# Antibody Fv variants against a RelE/ParE family toxin

The target was a RelE/ParE family toxin of a type II toxin-antitoxin system from unclassified Bacteroidota, possibly a single domain of it. Its site combined a helical face, where acidic and hydrophobic side chains were interspersed, with neighbouring strands and loops.

Target sequence: MKRIIYDDNVLDYLDSLIDILFDKEYFSFYESSEKYVDGILDFVEENIFVKSKKVAPKYFNRYGKNLFYIFYKPNKRTTWFIFFQLKDNVYLIKYITNNHVSGSHIRGLKGNSLISL

Starting antibody Fv: VH: QITLKESGPTLVKPTQTLTLTCTFSGFFKYERNTEDSWIRQPPGKALEWLASINSKDNKNYNPSLKSRLTVTKDTSKNQVVLTMTNMDPVDTATYYCARAQAYLIRYWGQGTLVTVSS VL: DIQMTQSPSSLSTSVGDRVTITCRASQDISYALAWYQQKPGKAPKLLIYDVDFLQSGVASRFSGSGSGTDFTFTISSLQPEDVATYFCQQFNNLPWTFGQGTKLEIK

Modelled complex:
Amino acid sequence: MKRIIYDDNVLDYLDSLIDILFDKEYFSFYESSEKYVDGILDFVEENIFVKSKKVAPKYFNRYGKNLFYIFYKPNKRTTWFIFFQLKDNVYLIKYITNNHVSGSHIRGLKGNSLISL
Amino acid sequence: QITLKESGPTLVKPTQTLTLTCTFSGFFKYERNTEDSWIRQPPGKALEWLASINSKDNKNYNPSLKSRLTVTKDTSKNQVVLTMTNMDPVDTATYYCARAQAYLIRYWGQGTLVTVSS
Amino acid sequence: DIQMTQSPSSLSTSVGDRVTITCRASQDISYALAWYQQKPGKAPKLLIYDVDFLQSGVASRFSGSGSGTDFTFTISSLQPEDVATYFCQQFNNLPWTFGQGTKLEIK
């Protein structure tokens, strides 16, 4: 049976993201920030088993060996990248980031909505 | 930091009902596919899985003990409760609560020793 | 119920030695096997899951292999802090069942 496991660092990041989205007033209600993050997880759980996965560039080996990634576009300006290890039926989510993070390693990812290669 | 803490009586007489509470603290605000379990370890013996309850309130019981076990969850208090009826001296063990994600037990409580004697 | 049988029940060896512990399931459990370390008076600590996935924060000297019914846990070079009881767990079928443990000591 296929399973998704989230690394603790990813869960810490998602918890921090909820607080950041609310504290920075991206959403008027804390619940709206939770729903946004919930959408990222919904996408992962609905799509990671069936979507074509991309091989992660060498830079991302710092987060784990033999990583793959998928991407999620909740809107035209934002692309989320979800990095995972896959062995047998285990999908271990190792890193989550988005196209608003600076760096050439982010700009070079497939699916980047602002800078497609 | 996520922690689990078992609480309840440490001494129980035979035939009495044991009630143990597991209190979760420091858990992630958003965590999916979790299942909370009660697992016991008699002194010097193997661990024995007793019961589990998931975030959707689905419950599973060890068939050998099913008639004696009840597990419930109170999400407002971040608690999981085990009730075990008709305690016997052979039930003397350290009782752990544990949290699994996708069937993988990643977090354990420190355990509480429950002694059953007259 | 799936019985998990470990061998040996205890092992005494030297710092730097390679340690091998085996676990046998009474029926095919595919890759649904985890390894735990338990020190006296402490809760178990997950080391390895799904046979050979190393849990985050666990030293690389720990490894696992096998499939089906026969599984192996290895410490490539024993360190003093590795003194503990080690046991396997299957999660292919309910009830989840555990091996009886292998007590590892240093000579």
């Amino acid at each position: 049976m296929k399973r998704i496991i989230y690394d603790d660092n990813v869960l810490d990041y998602l918890d921090s993201l909820i607080d950041i989205l609310f504290d920075k007033e991206y959403f008027s209600f804390y619940e709206s920030s939770e729903k946004y993050v919930d959408g990222i997880l919904d996408f992962v759980e609905e799509n990671i088993f069936v979507k074509s996965k991309k091989v992660a560039p060498k830079y991302f080996n710092r987060y784990g060996k033999n990583l793959f990634y998928i991407f999620y576009k909740p809107n035209k300006r934002t692309t989320w990248f979800i990095f995972f290890q896959l062995k047998d039926n285990v999908y271990l989510i190792k890193y989550i980031t988005n196209n608003h993070v600076s760096g050439s390693h982010i700009r070079g990812l497939k699916g980047n909505s602002l800078i497609s290669l | 930091q996520i922690t689990l803490k078992e609480s309840g009586p440490t001494l129980v007489k035979p035939t009495q009902t044991l009630t143990l509470t597991c209190t979760f603290s420091g858990f992630f605000k958003y965590e999916r596919n979790t299942e909370d379990s009660w697992i016991r370890q008699p002194p010097g013996k193997a661990l024995e899985w007793l019961a589990s309850i998931n975030s959707k309130d689905n419950k599973n019981y060890n068939p050998s003990l099913k008639s004696r076990l009840t597990v419930t969850k109170d999400t407002s208090k971040n608690q999981v409760v085990l009730t075990m009826t008709n305690m016997d001296p052979v039930d003397t063990a350290t009782y752990y609560c544990a949290r699994a994600q996708a069937y993988l037990i990643r977090y354990w409580g420190q355990g509480t020793l429950v002694t059953v004697s007259s | 119920d799936i019985q998990m049988t470990q061998s040996p029940s205890s092992l005494s060896t030297s710092v730097g030695d390679r340690v091998t512990i085996t676990c046998r399931a009474s029926q095919d459990i595919s890759y649904a096997l985890a390894w735990y370390q338990q020190k006296p008076g402490k809760a178990p600590k997950l080391l390895i899951y799904d046979v050979d996935f190393l849990q985050s924060g666990v030293a690389s000297r720990f490894s696992g292999s096998g499939s089906g019914t026969d599984f192996t846990f290895t410490i490539s070079s024993l360190q003093p802090e590795d003194v503990a009881t080690y046991f396997c767990q299957q999660f292919n079928n309910l009830p989840w069942t555990f091996g009886q443990g292998t007590k590892l000591e240093i000579k």

All structures and changes in binding came from computer predictions, and none was measured. Binder residues carry the prefix H: (heavy chain) or L: (light chain), and unprefixed residues belong to the target. Numbering is sequential along each chain and follows no antibody scheme. Each variant was made from, and compared with, the best design so far, called the template.

Variant 1. With phenylalanine in place of H:Tyr30, in CDR-H1, predicted binding was stronger. The tyrosine had rested against Ile18, Asp38 and Leu41 and made a backbone hydrogen bond to Asp15. Phenylalanine lost that bond but added Leu14, Glu34 and Val37 to its packing partners. Without the hydroxyl, the ring probably settled more easily among the hydrophobic side chains of the helices. This variant became the template.

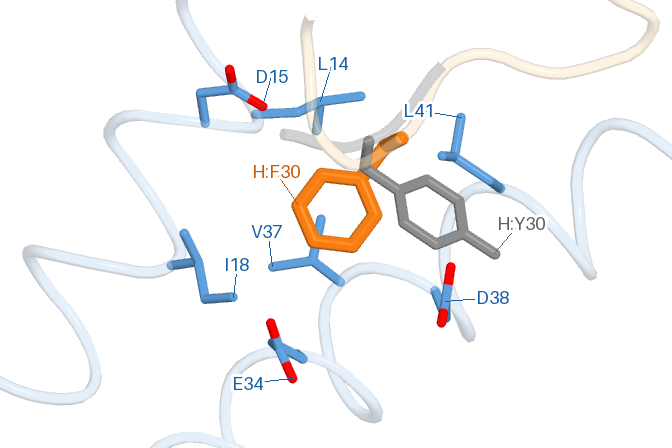
Phenylalanine (orange) in place of H:Tyr30 (gray), with target residues including Leu14, Ile18, Val37 and Leu41 in blue. Here and below, any dashes link polar atoms that lie close in one sampled model; the text goes by what most predictions agree on, which may be fewer bonds.

Variant 2. Arginine in place of H:Phe30, together with lysine in place of H:Ala102 in CDR-H3, was predicted to disfavor binding strongly. In the template, the phenylalanine covered the hydrophobic helical patch and the alanine backbone bonded to Arg3. The variant could not be placed reliably on the target, so its contacts were unknown. Charge on a hydrophobic patch and repulsion from Arg3 were both plausible causes.

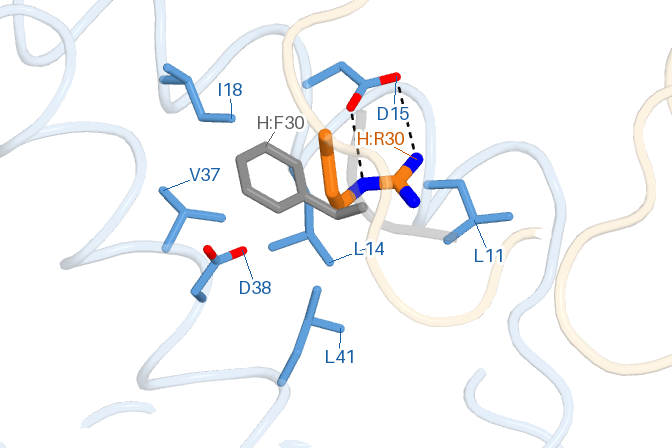
Arginine in place of H:Phe30, with target Leu14, Ile18, Asp38 and Leu41.

Variant 3. Once methionine was put in place of H:Glu31 and lysine in place of H:Arg106, the modelled interaction was strengthened. In CDR-H1, the glutamate had only grazed Leu11, whereas methionine packed against it. In CDR-H3, lysine kept the salt bridge to Asp8 but lost a hydrogen bond to the Tyr6 backbone. Nearby, H:Lys29 traded a hydrogen bond to target Tyr30 for a salt bridge with Glu34. A nonpolar side chain may have suited Leu11 and its acidic surroundings better than glutamate, though neither edit was tested alone. Both were carried forward.

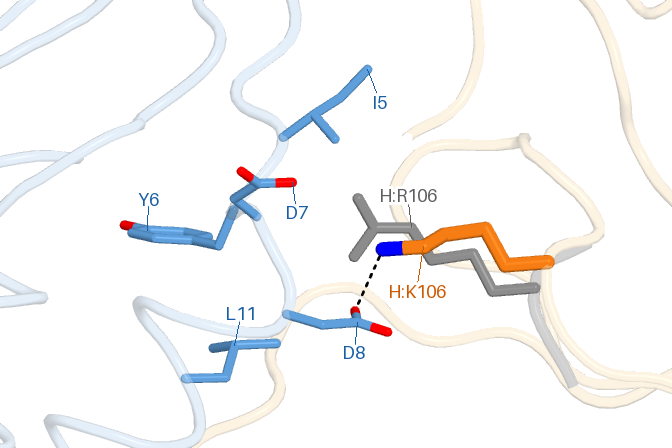
Lysine in place of H:Arg106, with target Tyr6, Asp8 and Leu11.

Variant 4. With lysine in place of H:Ala102 and glycine in place of the framework residue L:Tyr49, computed binding was far weaker. The alanine had bonded to Arg3 through its backbone, and the tyrosine had lain against Ile5. No dependable arrangement of the complex emerged, as with the earlier variant carrying this lysine. That cast suspicion on a positive charge beside Arg3, but removing the tyrosine ring could also have contributed.

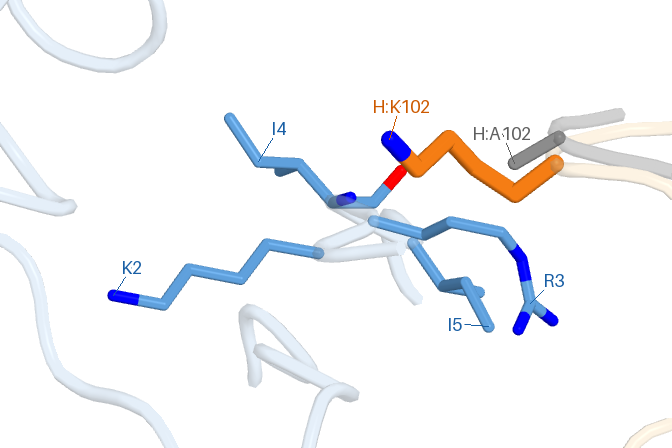
Lysine in place of H:Ala102, overlaid on the earlier design's pose, with target Lys2, Arg3, Ile4 and Ile5.

Variant 5. Glutamate in place of H:Ala102 and isoleucine in place of L:Tyr49 together disfavored binding in the prediction. Glutamate kept the backbone bond to Arg3 and packed against Arg3 and Ile5, yet formed no salt bridge despite its complementary charge. Isoleucine scarcely reached Ile5, while L:Ser56 gained a hydrogen bond to Asp7. Reduced cover over Ile5 may have outweighed these gains, although the two edits could not be separated.

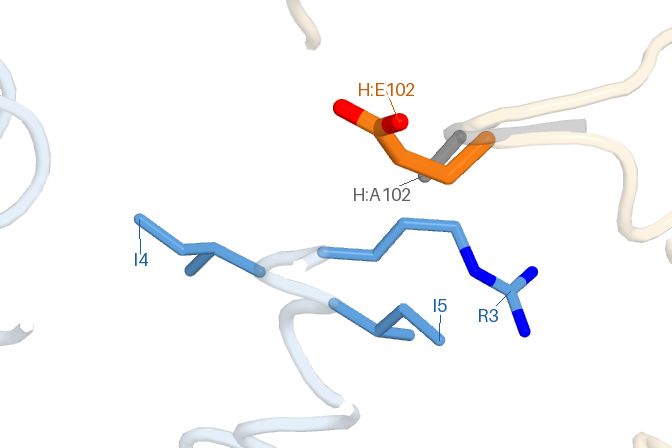
Glutamate in place of H:Ala102, with target Arg3, Ile4 and Ile5.

Variant 6. Once arginine was put in place of H:Gln101, in CDR-H3, the predicted interaction was severely undermined. Glutamine had hydrogen-bonded to the Tyr6 backbone, and arginine gave this up to lie against Leu11. Contacts in CDR-H1 also shifted, with H:Lys29 losing its packing against Ile18 and Glu34 and pairing with Asp19. The glutamine probably had the reach and geometry to meet the strand backbone, which the longer, charged arginine lacked.

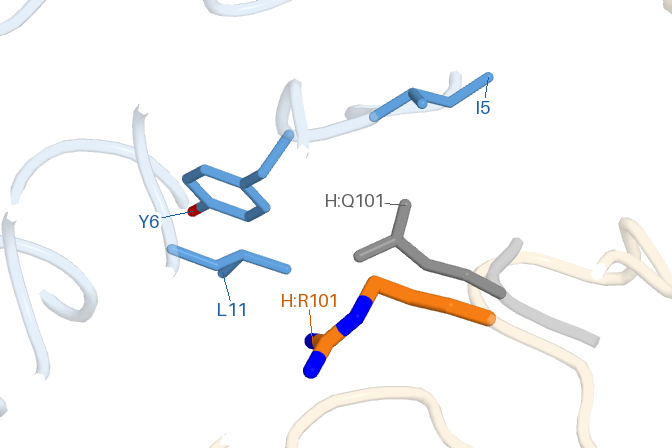
Arginine in place of H:Gln101, with target Ile5, Tyr6 and Leu11.

Variant 7. With serine in place of H:Phe28, in CDR-H1, predicted binding was about the same. The ring had spread across Asp8, Leu11, Asp12 and Asp15. Serine retained the Leu11 contact and hydrogen-bonded to Asp15. On this mostly acidic stretch, a small polar side chain apparently served about as well as a broad aromatic one. The template kept phenylalanine.

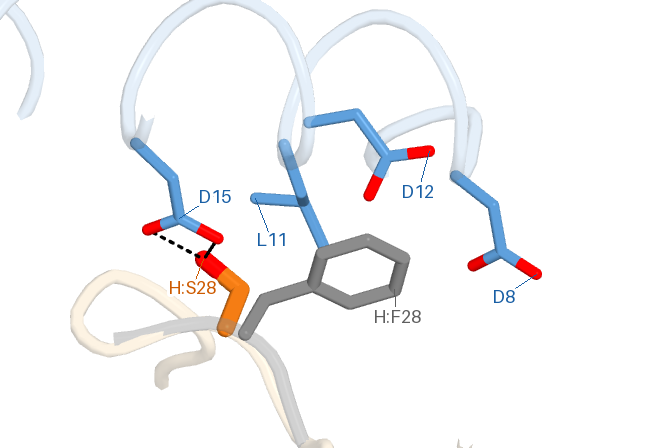
Serine in place of H:Phe28, with target Asp8, Leu11, Asp12 and Asp15.

Variant 8. Tyrosine in place of H:Ala102, combined with proline in place of L:Tyr49, was computed to disfavor binding. The new tyrosine packed against Arg3 and Ile4 and hydrogen-bonded to Glu45, but the backbone bond to Arg3 disappeared. Proline made only marginal contact with Ile5 and may also have strained the framework. Either edit could have been responsible, and neither was retained.

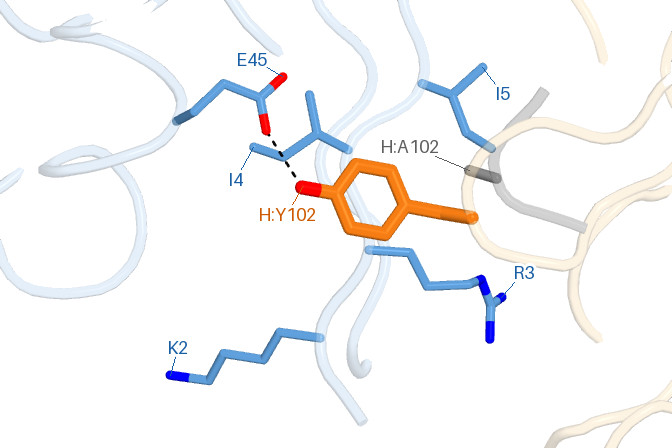
Tyrosine in place of H:Ala102, with target Arg3, Ile4 and Glu45.

Variant 9. Once arginine stood in place of H:Phe28, the modelled interaction was undermined. Arginine formed salt bridges with Asp8 and Asp12 and, like the ring before it, touched Leu11 and Asp15. However, H:Lys29 lost its salt bridge with Glu34, and H:Phe30 lost contact with Asp15. Since serine had been tolerated here, disturbance of the neighbouring loop residues seemed a likelier cause than loss of the ring itself.

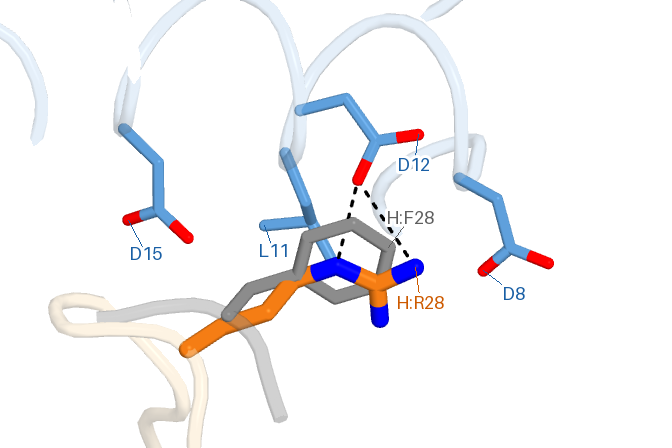
Arginine in place of H:Phe28, with target Asp8, Leu11, Asp12 and Asp15.

Variant 10. With isoleucine in place of H:Leu104 in CDR-H3 and serine in place of L:Asn93 in CDR-L3, computed binding was essentially unchanged. Leucine had packed against Ile5, while isoleucine only brushed Arg3 and Ile5. The light-chain position made no lasting target contact in either form. Gains elsewhere, including a hydrogen bond from L:Ser56 to Asp7, may have offset the looser packing. Neither edit was kept.

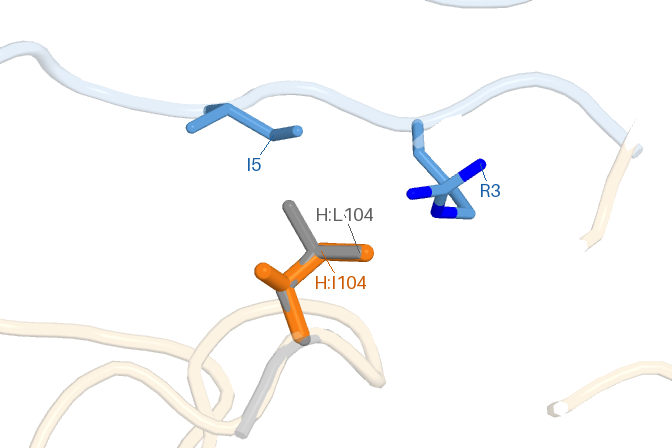
Isoleucine in place of H:Leu104, with target Arg3 and Ile5.

Variant 11. Arginine in place of H:Lys29, in CDR-H1, had a roughly neutral influence on predicted binding. It preserved the backbone hydrogen bond to Asp15 and the contact with Ile18, while exchanging the Glu34 salt bridge for a hydrogen bond to target Tyr30. The two long, basic side chains seemed to offer comparable interactions, and lysine stayed in the template.

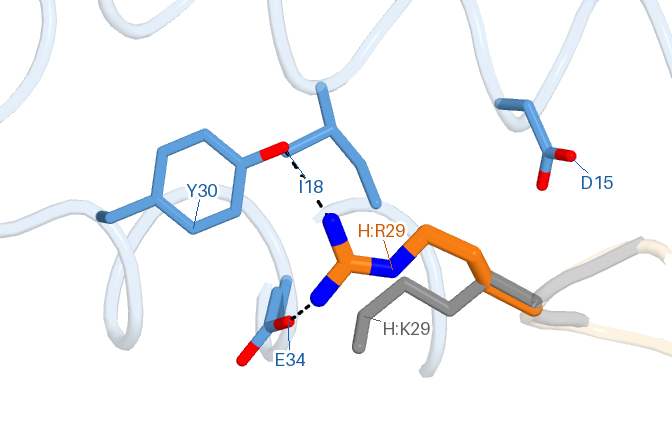
Arginine in place of H:Lys29, with target Asp15, Ile18, Tyr30 and Glu34.

Variant 12. Once isoleucine alone was put in place of H:Leu104, the computed interaction was preserved much as in the template. Packing against Ile5 again gave way to glancing contacts with Arg3 and Ile5. This suggested that the leucine's closer fit contributed little, and that the light-chain edit in variant 10 had masked no sizeable effect. The edit was not adopted.

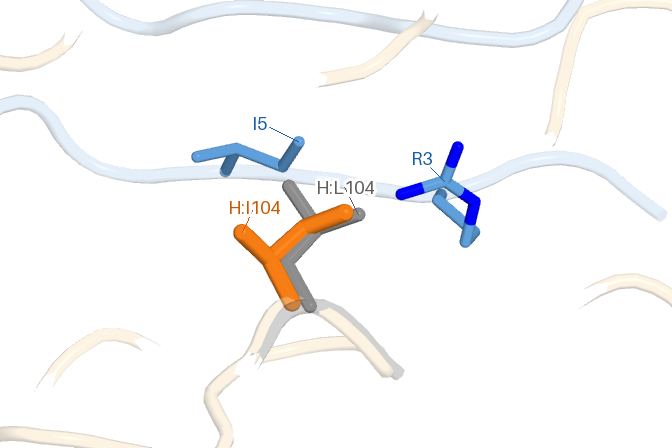
Isoleucine in place of H:Leu104 as a single edit, with target Arg3 and Ile5.

Variant 13. With asparagine in place of H:Lys29, binding was predicted to be about the same. The shorter, neutral side chain gave up Ile18 and the Glu34 salt bridge, and added its own hydrogen bond to Asp15. Lysine, arginine and asparagine all kept the backbone bond to Asp15, which may have mattered more than positive charge. The template was unchanged.

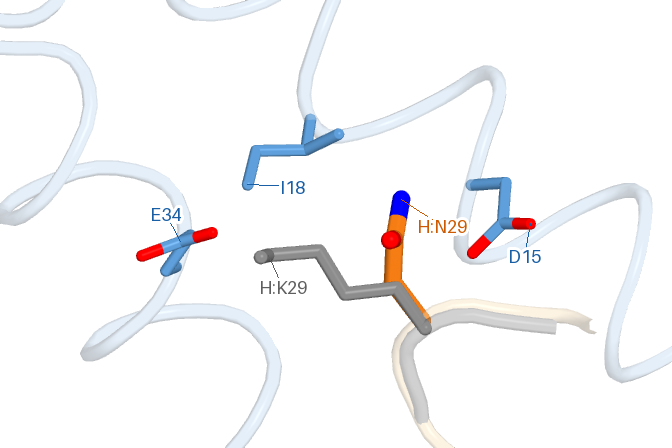
Asparagine in place of H:Lys29, with target Asp15, Ile18 and Glu34.

Variant 14. Valine in place of H:Leu104 favored binding in the prediction. Like isoleucine, it only skimmed Arg3 and Ile5, so its own contacts did not explain the gain. Elsewhere, H:Gln101 came to rest against Ile5, L:Tyr31 met Asp88, and L:Asp50 gained a backbone hydrogen bond to Lys87 while losing contact with Val90. Being smaller than both leucine and isoleucine, valine perhaps let the surrounding residues fit more closely. This variant became the template.

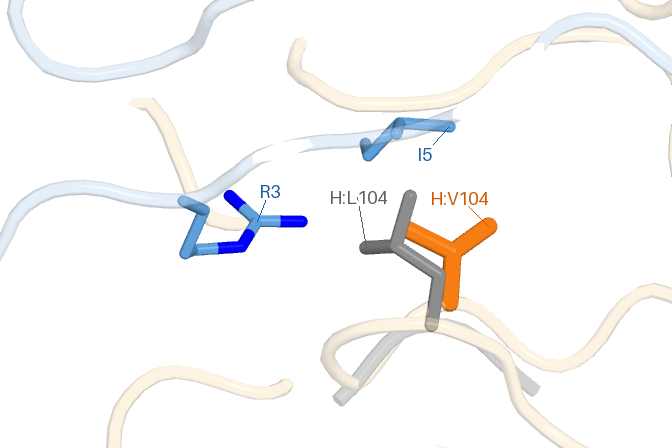
Valine in place of H:Leu104, with target Arg3 and Ile5.

Variant 15. Once glycine was put in place of L:Tyr31, in CDR-L1, the modelled interaction remained about level with the template. The tyrosine had leaned on Asp88 in a target loop, and glycine made no persistent contact. That ring contact therefore appeared dispensable, though the edit was not carried forward.

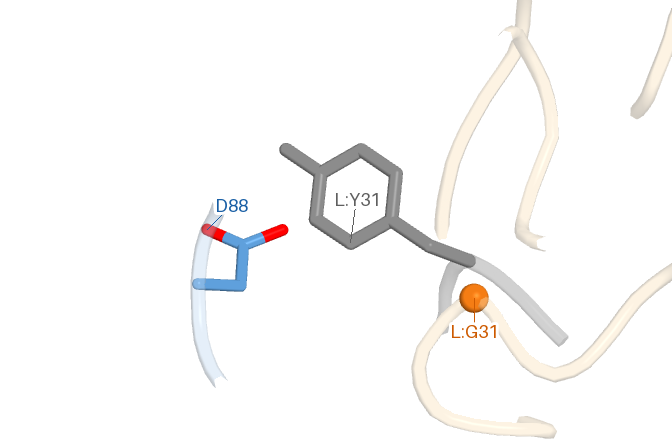
Glycine in place of L:Tyr31, with target Asp88.

Variant 16. With tyrosine in place of H:Phe27 in CDR-H1 and serine in place of L:Asp50 in CDR-L2, predicted binding was much weaker. The tyrosine reached Asp15, whereas phenylalanine had made no stable contact. Serine lost both the Arg3 salt bridge and the backbone bond to Lys87, and only grazed Val90. H:Ala102 also lost its backbone bond to Arg3. Loss of these polar bonds around Arg3 was the likelier cause, but no variant isolated it.

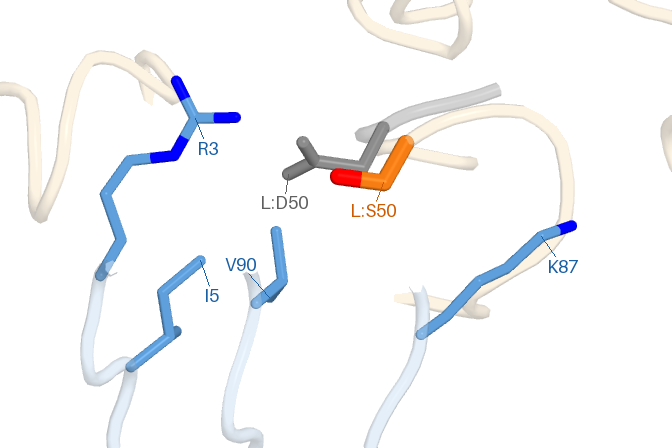
Serine in place of L:Asp50, with target Arg3, Ile5, Lys87 and Val90.

Variant 17. Arginine in place of H:Phe30 and asparagine in place of H:Arg32, both in CDR-H1, were predicted to disfavor binding. The new arginine took over the salt bridges to Asp38, Asp42 and Glu45 that H:Arg32 had made, while asparagine hydrogen-bonded to Glu45. H:Phe28 left Asp8 and Asp12 for Leu14, Ile18 and Leu41, and H:Lys29 lost its backbone bond to Asp15. The loop thus still covered both patches, but apparently in a poorer arrangement.

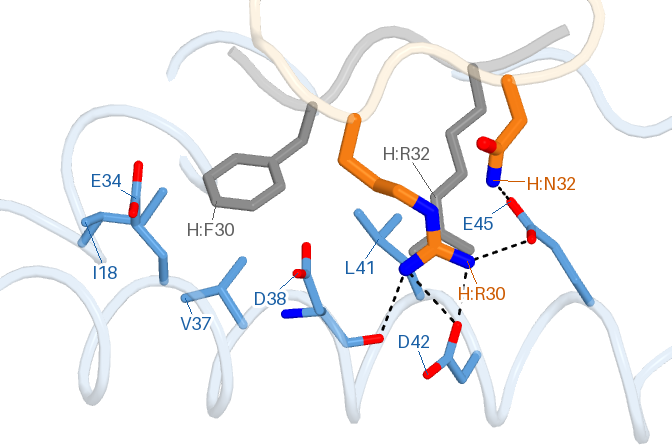
Arginine in place of H:Phe30 and asparagine in place of H:Arg32, with target Ile18, Asp38, Leu41, Asp42 and Glu45.

The best design overall was variant 14, which differed from the start by carrying H:Phe30, H:Met31, H:Val104 and H:Lys106. Its predicted binding was far better than that of the starting Fv, and its interface was modelled with moderate confidence.

Final sequence: VH: QITLKESGPTLVKPTQTLTLTCTFSGFFKFMRNTEDSWIRQPPGKALEWLASINSKDNKNYNPSLKSRLTVTKDTSKNQVVLTMTNMDPVDTATYYCARAQAYVIKYWGQGTLVTVSS VL: DIQMTQSPSSLSTSVGDRVTITCRASQDISYALAWYQQKPGKAPKLLIYDVDFLQSGVASRFSGSGSGTDFTFTISSLQPEDVATYFCQQFNNLPWTFGQGTKLEIK

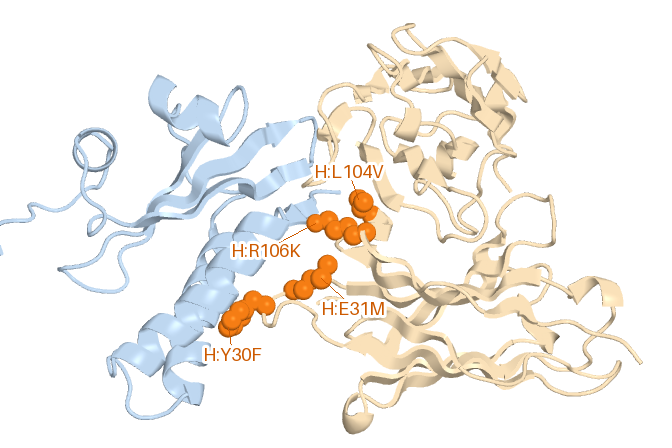
The final complex, with the target in pale blue, the binder in pale orange and the side chains that differ from the start as orange spheres.

On the target's helices, the predictions favored a nonpolar aromatic ring at H:30 over Leu14, Ile18, Val37 and Leu41, beside an arginine at H:32 pairing with Asp38, Asp42 and Glu45. Methionine at H:31, against Leu11, and lysine at H:106, against Asp8, were favored as a pair. There was more freedom at H:29, which accepted arginine or asparagine, and at H:28, which accepted serine.

Along the strands, they favored glutamine at H:101 to bond with the Tyr6 backbone and a compact valine at H:104. On the evidence of paired edits only, they also favored a small residue at H:102, an aromatic at L:49 over Ile5, and an acid at L:50 facing Arg3. The changes to avoid were arginine at H:28 or H:101 and, less certainly, arginine at H:30, bulky or charged residues at H:102, and removal of the L:49 ring or the L:50 charge. Although much of the site was acidic, no variant that introduced a basic side chain at a neutral position improved predicted binding.